Tuning an antibody against an archaeal GIY-YIG protein

The target, a GIY-YIG domain-containing protein from Archaeoglobales: MVKGRSYILVLKLDRESIVEVGALGKIVFKPGYYLYVGSAKVGVSRICRHFRREKKLKWHIDYLSVVAEPLHAYLFHREECDVAAMLAERFECIPRFGCSDCLCRSHLFYSAKLPTFHAPILRPEDCR

The starting antibody Fv: VH: EVQLVESGGGLVQPKGSLKLSCAASGFTYKRYVDNWVRQAPGKGLEWVARIFGEEANYATYYADSVKDRFTISRDDSQSMLYLQMNNLKTEDTAMYYCVRKIVEKNDELPNDGFDYWGQGTLVTVSA VL: DIQMTQSTSSLSASLGDRVTISCRASQDIYNELNWYQQKPDGTVKVLIYYASNLQSGVPSRFSGSGSGTDYSLTISNLEQEDIATYFCQQTVSTPYTFGGGTKLEIK

The site centers on a target helix carrying Asp82, Ala85, Met86, Glu89 and Arg90, flanked by loops bearing His77, Arg78, Phe117 and His118. Heavy CDR-H2 meets the helix, CDR-H3 reaches Arg90 and His118, and the light chain approaches His77, Arg78 and His118. Residues are numbered sequentially along each chain, and those labelled heavy or light are the antibody's. No experiment stands behind these structures or outcomes; all are predictions.

Trial 1. Problem: Is heavy Phe52→Arg/Lys101→Arg/Leu109→Glu predicted to bind the target more strongly than the start? Solution: No, it appears to bind more weakly. Heavy Arg52 forms salt bridges with target Asp82 and Glu89, but sits near the like-charged Arg78. Heavy Glu109 gives up leucine's packing against target Met86, Arg90 and Phe117, heavy Arg101 makes no lasting contact, and the pose shifts. The new charge pairs may not repay the lost nonpolar contact.

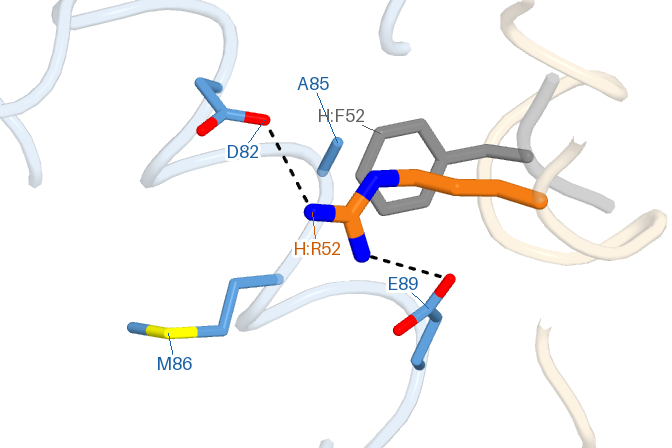
Heavy Phe52→Arg beside target Asp82, Ala85, Met86 and Glu89, with the old side chain gray, the new one orange and target residues blue. Throughout, dashed lines are the polar contacts of just the one model drawn; the text goes by what most predictions agree on, which may be fewer bonds.

Trial 2. Problem: If we swap in heavy Leu109→Arg/light Tyr30→Leu, does the modelled hold on the target change? Solution: Yes, it weakens sharply, and no reliable binding arrangement emerges. Heavy Leu109 lay against target Met86, Arg90 and Phe117, and light Tyr30 against His77. An arginine near Arg90 could be repelled, but either mutation may be responsible.

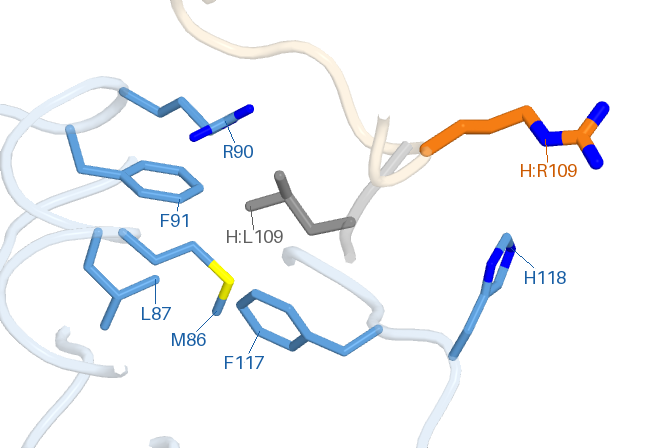
Heavy Leu109→Arg, overlaid on the earlier pose, near target Met86, Arg90, Phe117 and His118.

Trial 3. Problem: Which direction does predicted affinity move with heavy Glu108→Tyr/Leu109→Gln? Solution: Upward, and this becomes the current lead. Heavy position 108 leaves target His118, setting its new ring against Phe91, Lys113 and Pro115 and making a backbone hydrogen bond with Thr116. Heavy Gln109 hydrogen-bonds to His118, while heavy Pro110 covers Met86, Arg90 and Phe117, where the leucine was. This wider coverage plausibly outweighs losses such as light Glu32's salt bridge to target Arg78.

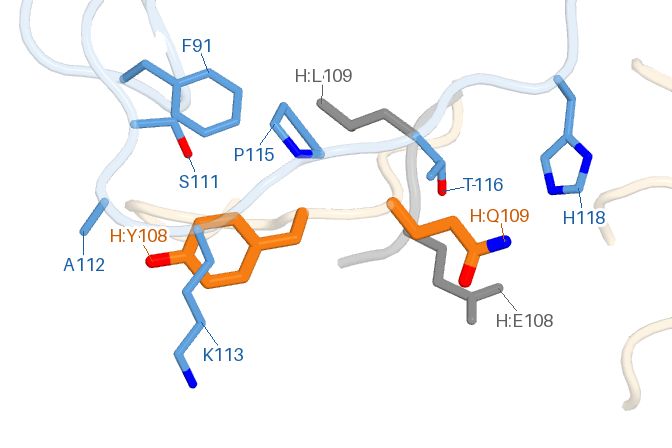
Heavy Glu108→Tyr/Leu109→Gln, with the old binder overlaid on the new pose, near target Phe91, Lys113, Pro115, Thr116 and His118.

Trial 4. Problem: Is heavy Phe52→Leu/Pro110→Leu predicted to bind more strongly? Solution: No, it appears to bind far more weakly, with no dependable pose. In the current lead, heavy Phe52 rests on target Ala85 and Glu89, and heavy Pro110 on Met86, Arg90 and Phe117. Leucine keeps both positions nonpolar, so shape or proline's stiffening of the loop may matter.

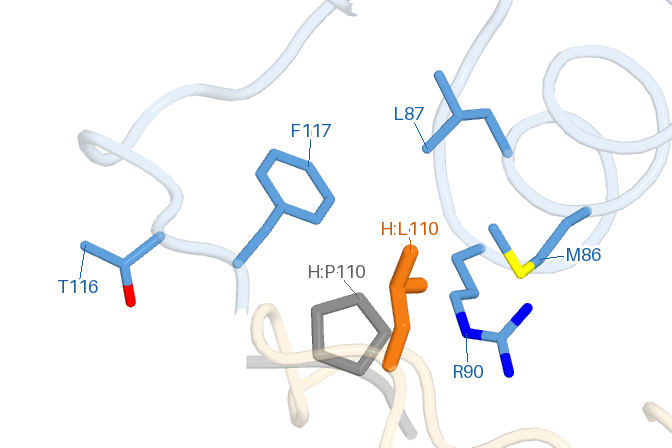
Heavy Pro110→Leu near target Met86, Arg90 and Phe117.

Trial 5. Problem: With heavy Phe52→Met/Asp112→Lys, is the binder expected to hold on differently? Solution: Yes, it loses much of its hold, and its placement becomes uncertain. A flexible chain replaces the ring over target Ala85 and Glu89, and a positive charge replaces the aspartate paired with target Arg78. Repulsion there is plausible, though the mutations cannot be separated.

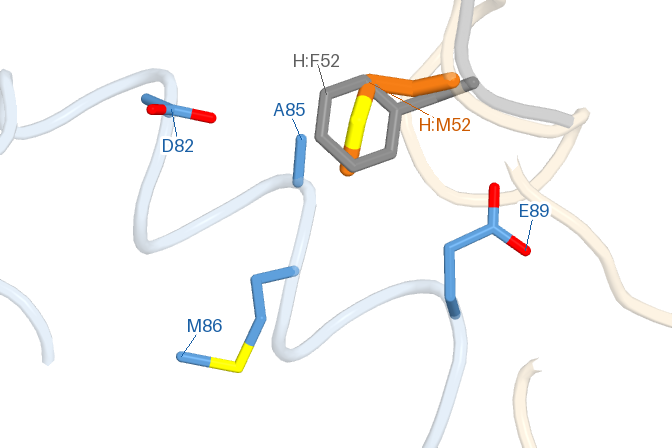
Heavy Phe52→Met, overlaid on the earlier pose, beside target Asp82, Ala85, Met86 and Glu89.

Trial 6. Problem: Which way does computed affinity go with heavy Pro110→Tyr/light Glu32→Gln? Solution: Downward. Heavy Tyr110 keeps proline's packing partners and adds a hydrogen bond to target Arg78. Light Gln32 bonds to the backbone of target His118, which the glutamate only grazed, while heavy Gln109 loses its bond to that histidine. These contacts do not readily explain the decline.

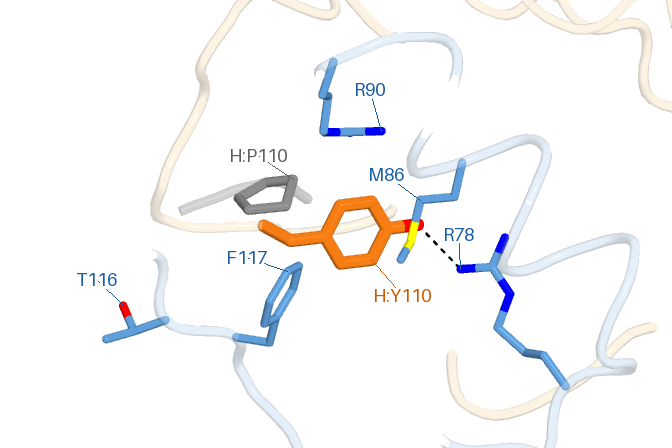
Heavy Pro110→Tyr among target Arg78, Met86, Arg90 and Phe117.

Trial 7. Problem: Is heavy Phe52→Arg/Asp107→Tyr predicted to bind more strongly? Solution: No, it appears much weaker. Heavy Arg52 again pairs with target Asp82 and Glu89 while lying close to Arg78. Heavy Tyr107 only brushes target Arg90, with which the aspartate formed a salt bridge, and heavy Tyr108 slips off Lys113 and Pro115. A loosened CDR-H3 may account for part of the drop.

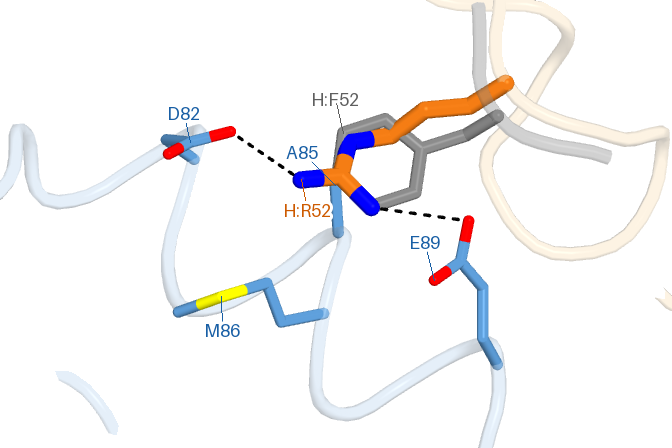
Heavy Phe52→Arg next to target Asp82, Ala85, Met86 and Glu89.

Trial 8. Problem: If we swap in heavy Tyr108→Glu, does the modelled hold change? Solution: Yes, it weakens greatly, leaving no trustworthy pose. This restores the starting residue while keeping heavy Gln109. Glutamate presumably cannot replace the ring's broad contact with target Phe91, Lys113 and Pro115, suggesting that the current lead depends on the tyrosine.

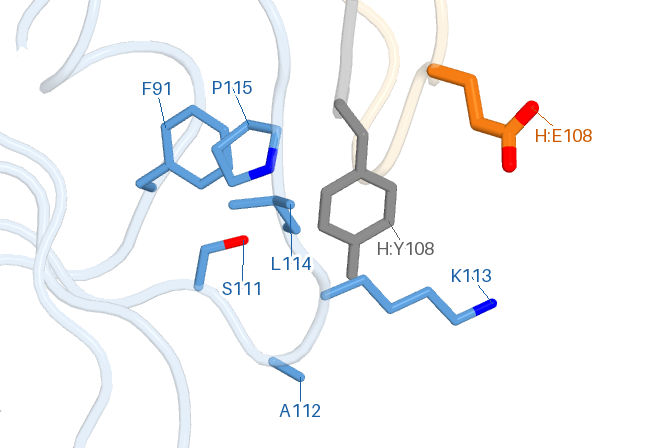
Heavy Tyr108→Glu, overlaid on the earlier pose, near target Phe91, Lys113 and Pro115.

Trial 9. Problem: Which direction does predicted affinity move with heavy Asp112→Asn? Solution: Steeply downward, and the complex no longer settles convincingly. Asparagine is about the size of aspartate but cannot make its salt bridge with target Arg78. That points to the negative charge as the important feature.

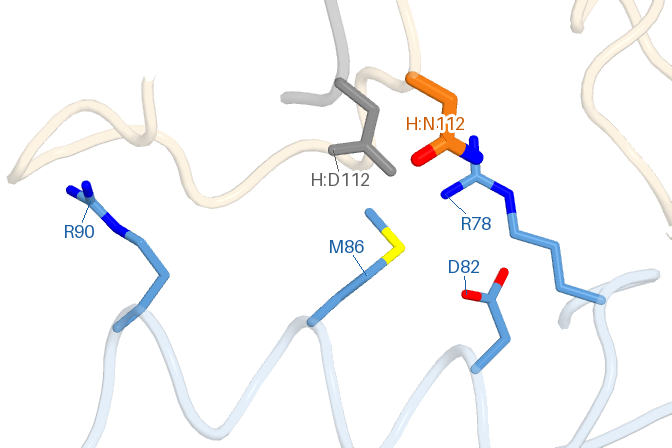
Heavy Asp112→Asn near target Arg78, Asp82, Met86 and Arg90.

Trial 10. Problem: Is light Val92→Ser predicted to bind more strongly? Solution: Yes, it appears to, and it becomes the current lead. The valine in CDR-L3 lay against target His77, whereas the smaller, polar serine just skims Arg78. Heavy Gln109 also loses its hydrogen bond to target His118, so the contacts leave this gain unexplained.

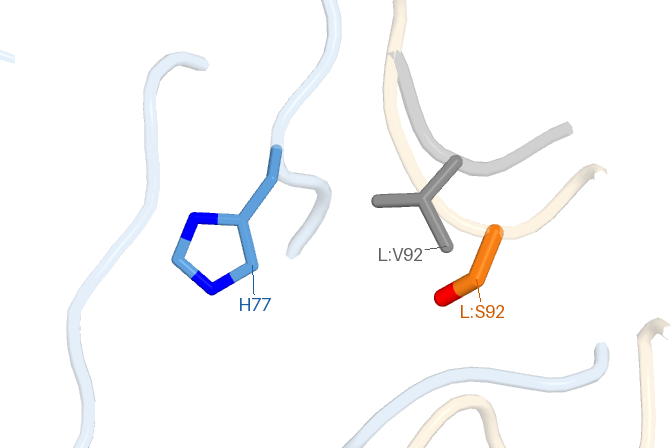
Light Val92→Ser beside target His77.

Trial 11. Problem: With heavy Val33→Thr/Pro110→Ala/Asp112→Trp, is the hold expected to differ? Solution: Yes, it is far weaker, with no credible docking. The mutations add polarity where valine touched target Glu89, shrink the residue against Arg90 and Phe117, and remove the charge paired with Arg78. Given trial 9, losing that charge could be enough.

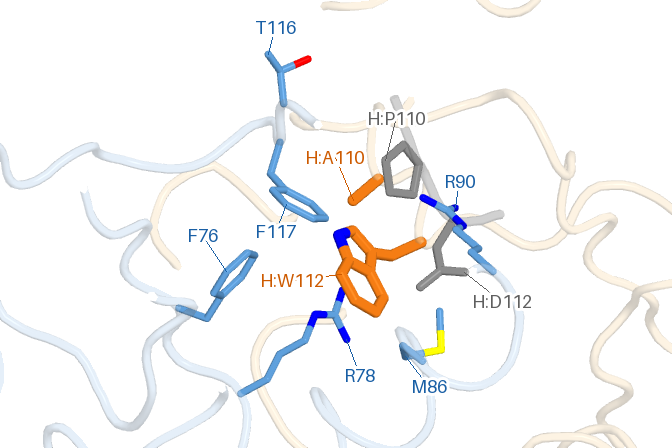
Heavy Pro110→Ala/Asp112→Trp near target Arg78, Met86, Arg90 and Phe117.

Trial 12. Problem: Which way does computed affinity go with heavy Asp107→Tyr alone? Solution: Far downward, and the pose is unresolved. The aspartate both lay against target Arg90 and formed a salt bridge with it. A bulky neutral ring seems a poor substitute, in keeping with trial 7.

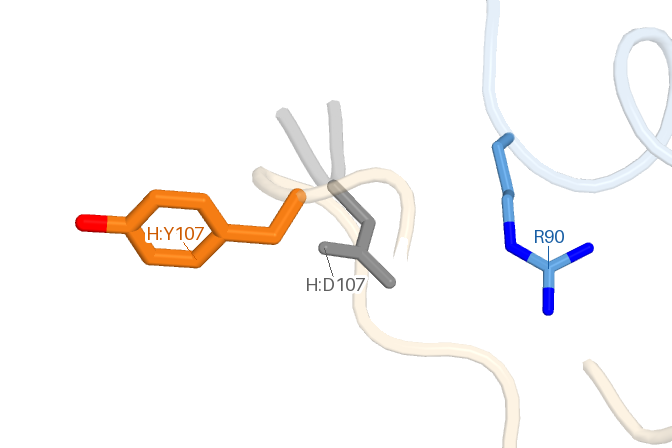
Heavy Asp107→Tyr, overlaid on the earlier pose, beside target Arg90.

Trial 13. Problem: Is heavy Tyr29→Asp/Gly53→Ser/Asn111→Asp predicted to bind more strongly? Solution: No, it appears comparable, and the current lead stays. Heavy Ser53 keeps glycine's backbone bond to target Glu89 and adds one through its hydroxyl. Heavy position 29 has no persistent contact either way, and position 111 keeps its backbone bond to target Arg90. Elsewhere, heavy Pro110 gains a backbone bond to target His118 and light Ser93 loses its bond to His77, which may roughly cancel.

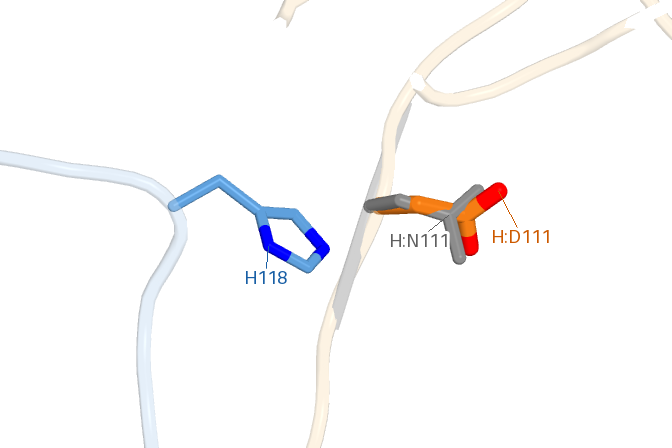
Heavy Asn111→Asp near target His118.

Trial 14. Problem: If we swap in only heavy Asn111→Asp, does the modelled hold change? Solution: Not really; it is much as before, and the mutation is not kept. Both residues reach target Arg90 through their backbone, which probably explains why the added charge matters little.

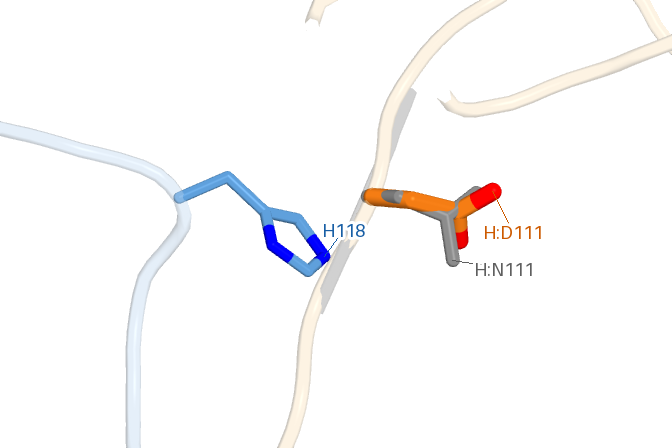
Heavy Asn111→Asp, with target His118 drawn.

Trial 15. Problem: Which direction does predicted affinity move with heavy Tyr29→Asp/Gly53→Ser/light Pro95→Leu? Solution: Upward, and all three mutations enter the current lead. Heavy Ser53 again adds its hydroxyl bond to target Glu89, while heavy Asp29 and light Leu95 make no sustained contact. Heavy Arg31 now leans on target Glu89 and light Ile2 on His77, though heavy Ala56 leaves Glu89. Comparison with trial 13 hints at an indirect effect of light Leu95, perhaps through loop shape, but it is never tried alone.

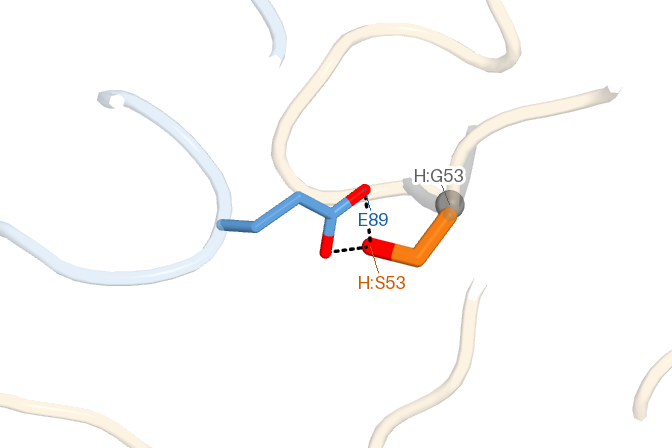
Heavy Gly53→Ser beside target Glu89.

Trial 16. Problem: Is heavy Asn106→Val/light Tyr30→Glu predicted to bind more strongly? Solution: No, it appears far weaker, with no reliable placement. Heavy Asn106 made a backbone hydrogen bond with target Arg90, and a branched valine might distort that stretch of loop. Light Glu30 removes a ring that covered target His77, Ala119 and Pro120. Either could explain the loss.

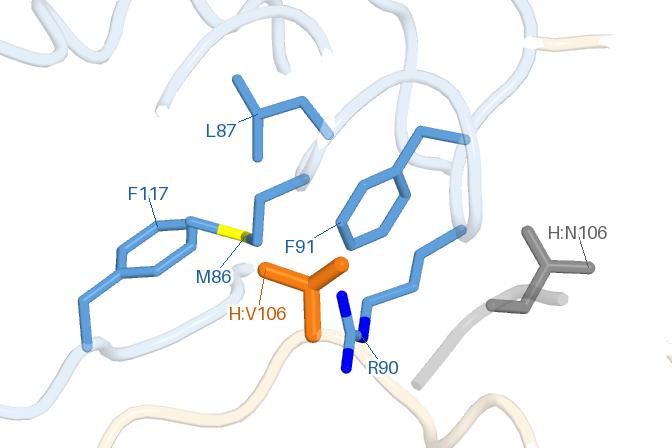
Heavy Asn106→Val, overlaid on the earlier pose, near target Met86, Arg90 and Phe91.

The best design comes from trial 15 and carries heavy Tyr29→Asp/Gly53→Ser/Glu108→Tyr/Leu109→Gln and light Val92→Ser/Pro95→Leu. It is predicted to bind far better than the start, with a confidently modelled interface.

Its sequences: VH: EVQLVESGGGLVQPKGSLKLSCAASGFTDKRYVDNWVRQAPGKGLEWVARIFSEEANYATYYADSVKDRFTISRDDSQSMLYLQMNNLKTEDTAMYYCVRKIVEKNDYQPNDGFDYWGQGTLVTVSA VL: DIQMTQSTSSLSASLGDRVTISCRASQDIYNELNWYQQKPDGTVKVLIYYASNLQSGVPSRFSGSGSGTDYSLTISNLEQEDIATYFCQQTSSTLYTFGGGTKLEIK

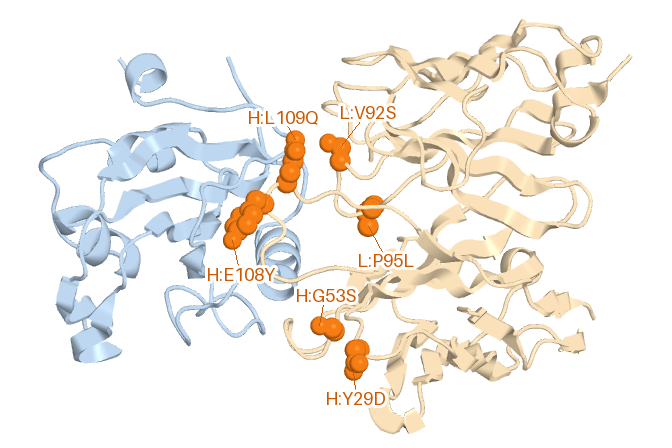
The whole final complex, with the target pale blue, the binder pale orange and side chains that differ from the start as orange spheres.

What does this target want? The predictions most clearly favor acidic side chains facing its arginines, with heavy Asp107 at Arg90 and heavy Asp112 at Arg78 and, in the final design, Arg90 too. They also favor an aromatic ring at heavy 108, beside Gln109, to cover target Phe91, Lys113 and Pro115. Small, polar serine is preferred to valine at light 92, for unclear reasons, and heavy 111 accepts asparagine or aspartate.

The evidence is less direct where mutations come only in groups. It favors keeping heavy Phe52 over target Ala85 and Glu89, heavy Pro110 against Met86, Arg90 and Phe117, and light Tyr30 over His77, Ala119 and Pro120. Heavy Ser53 offers target Glu89 a hydroxyl, with no benefit shown independently.

The predictions argue against neutralizing or reversing the two key aspartates, and against trading these rings for charged or aliphatic side chains. A new salt bridge or hydrogen bond does not by itself signal stronger predicted binding, since several variants gain such contacts and still fall behind.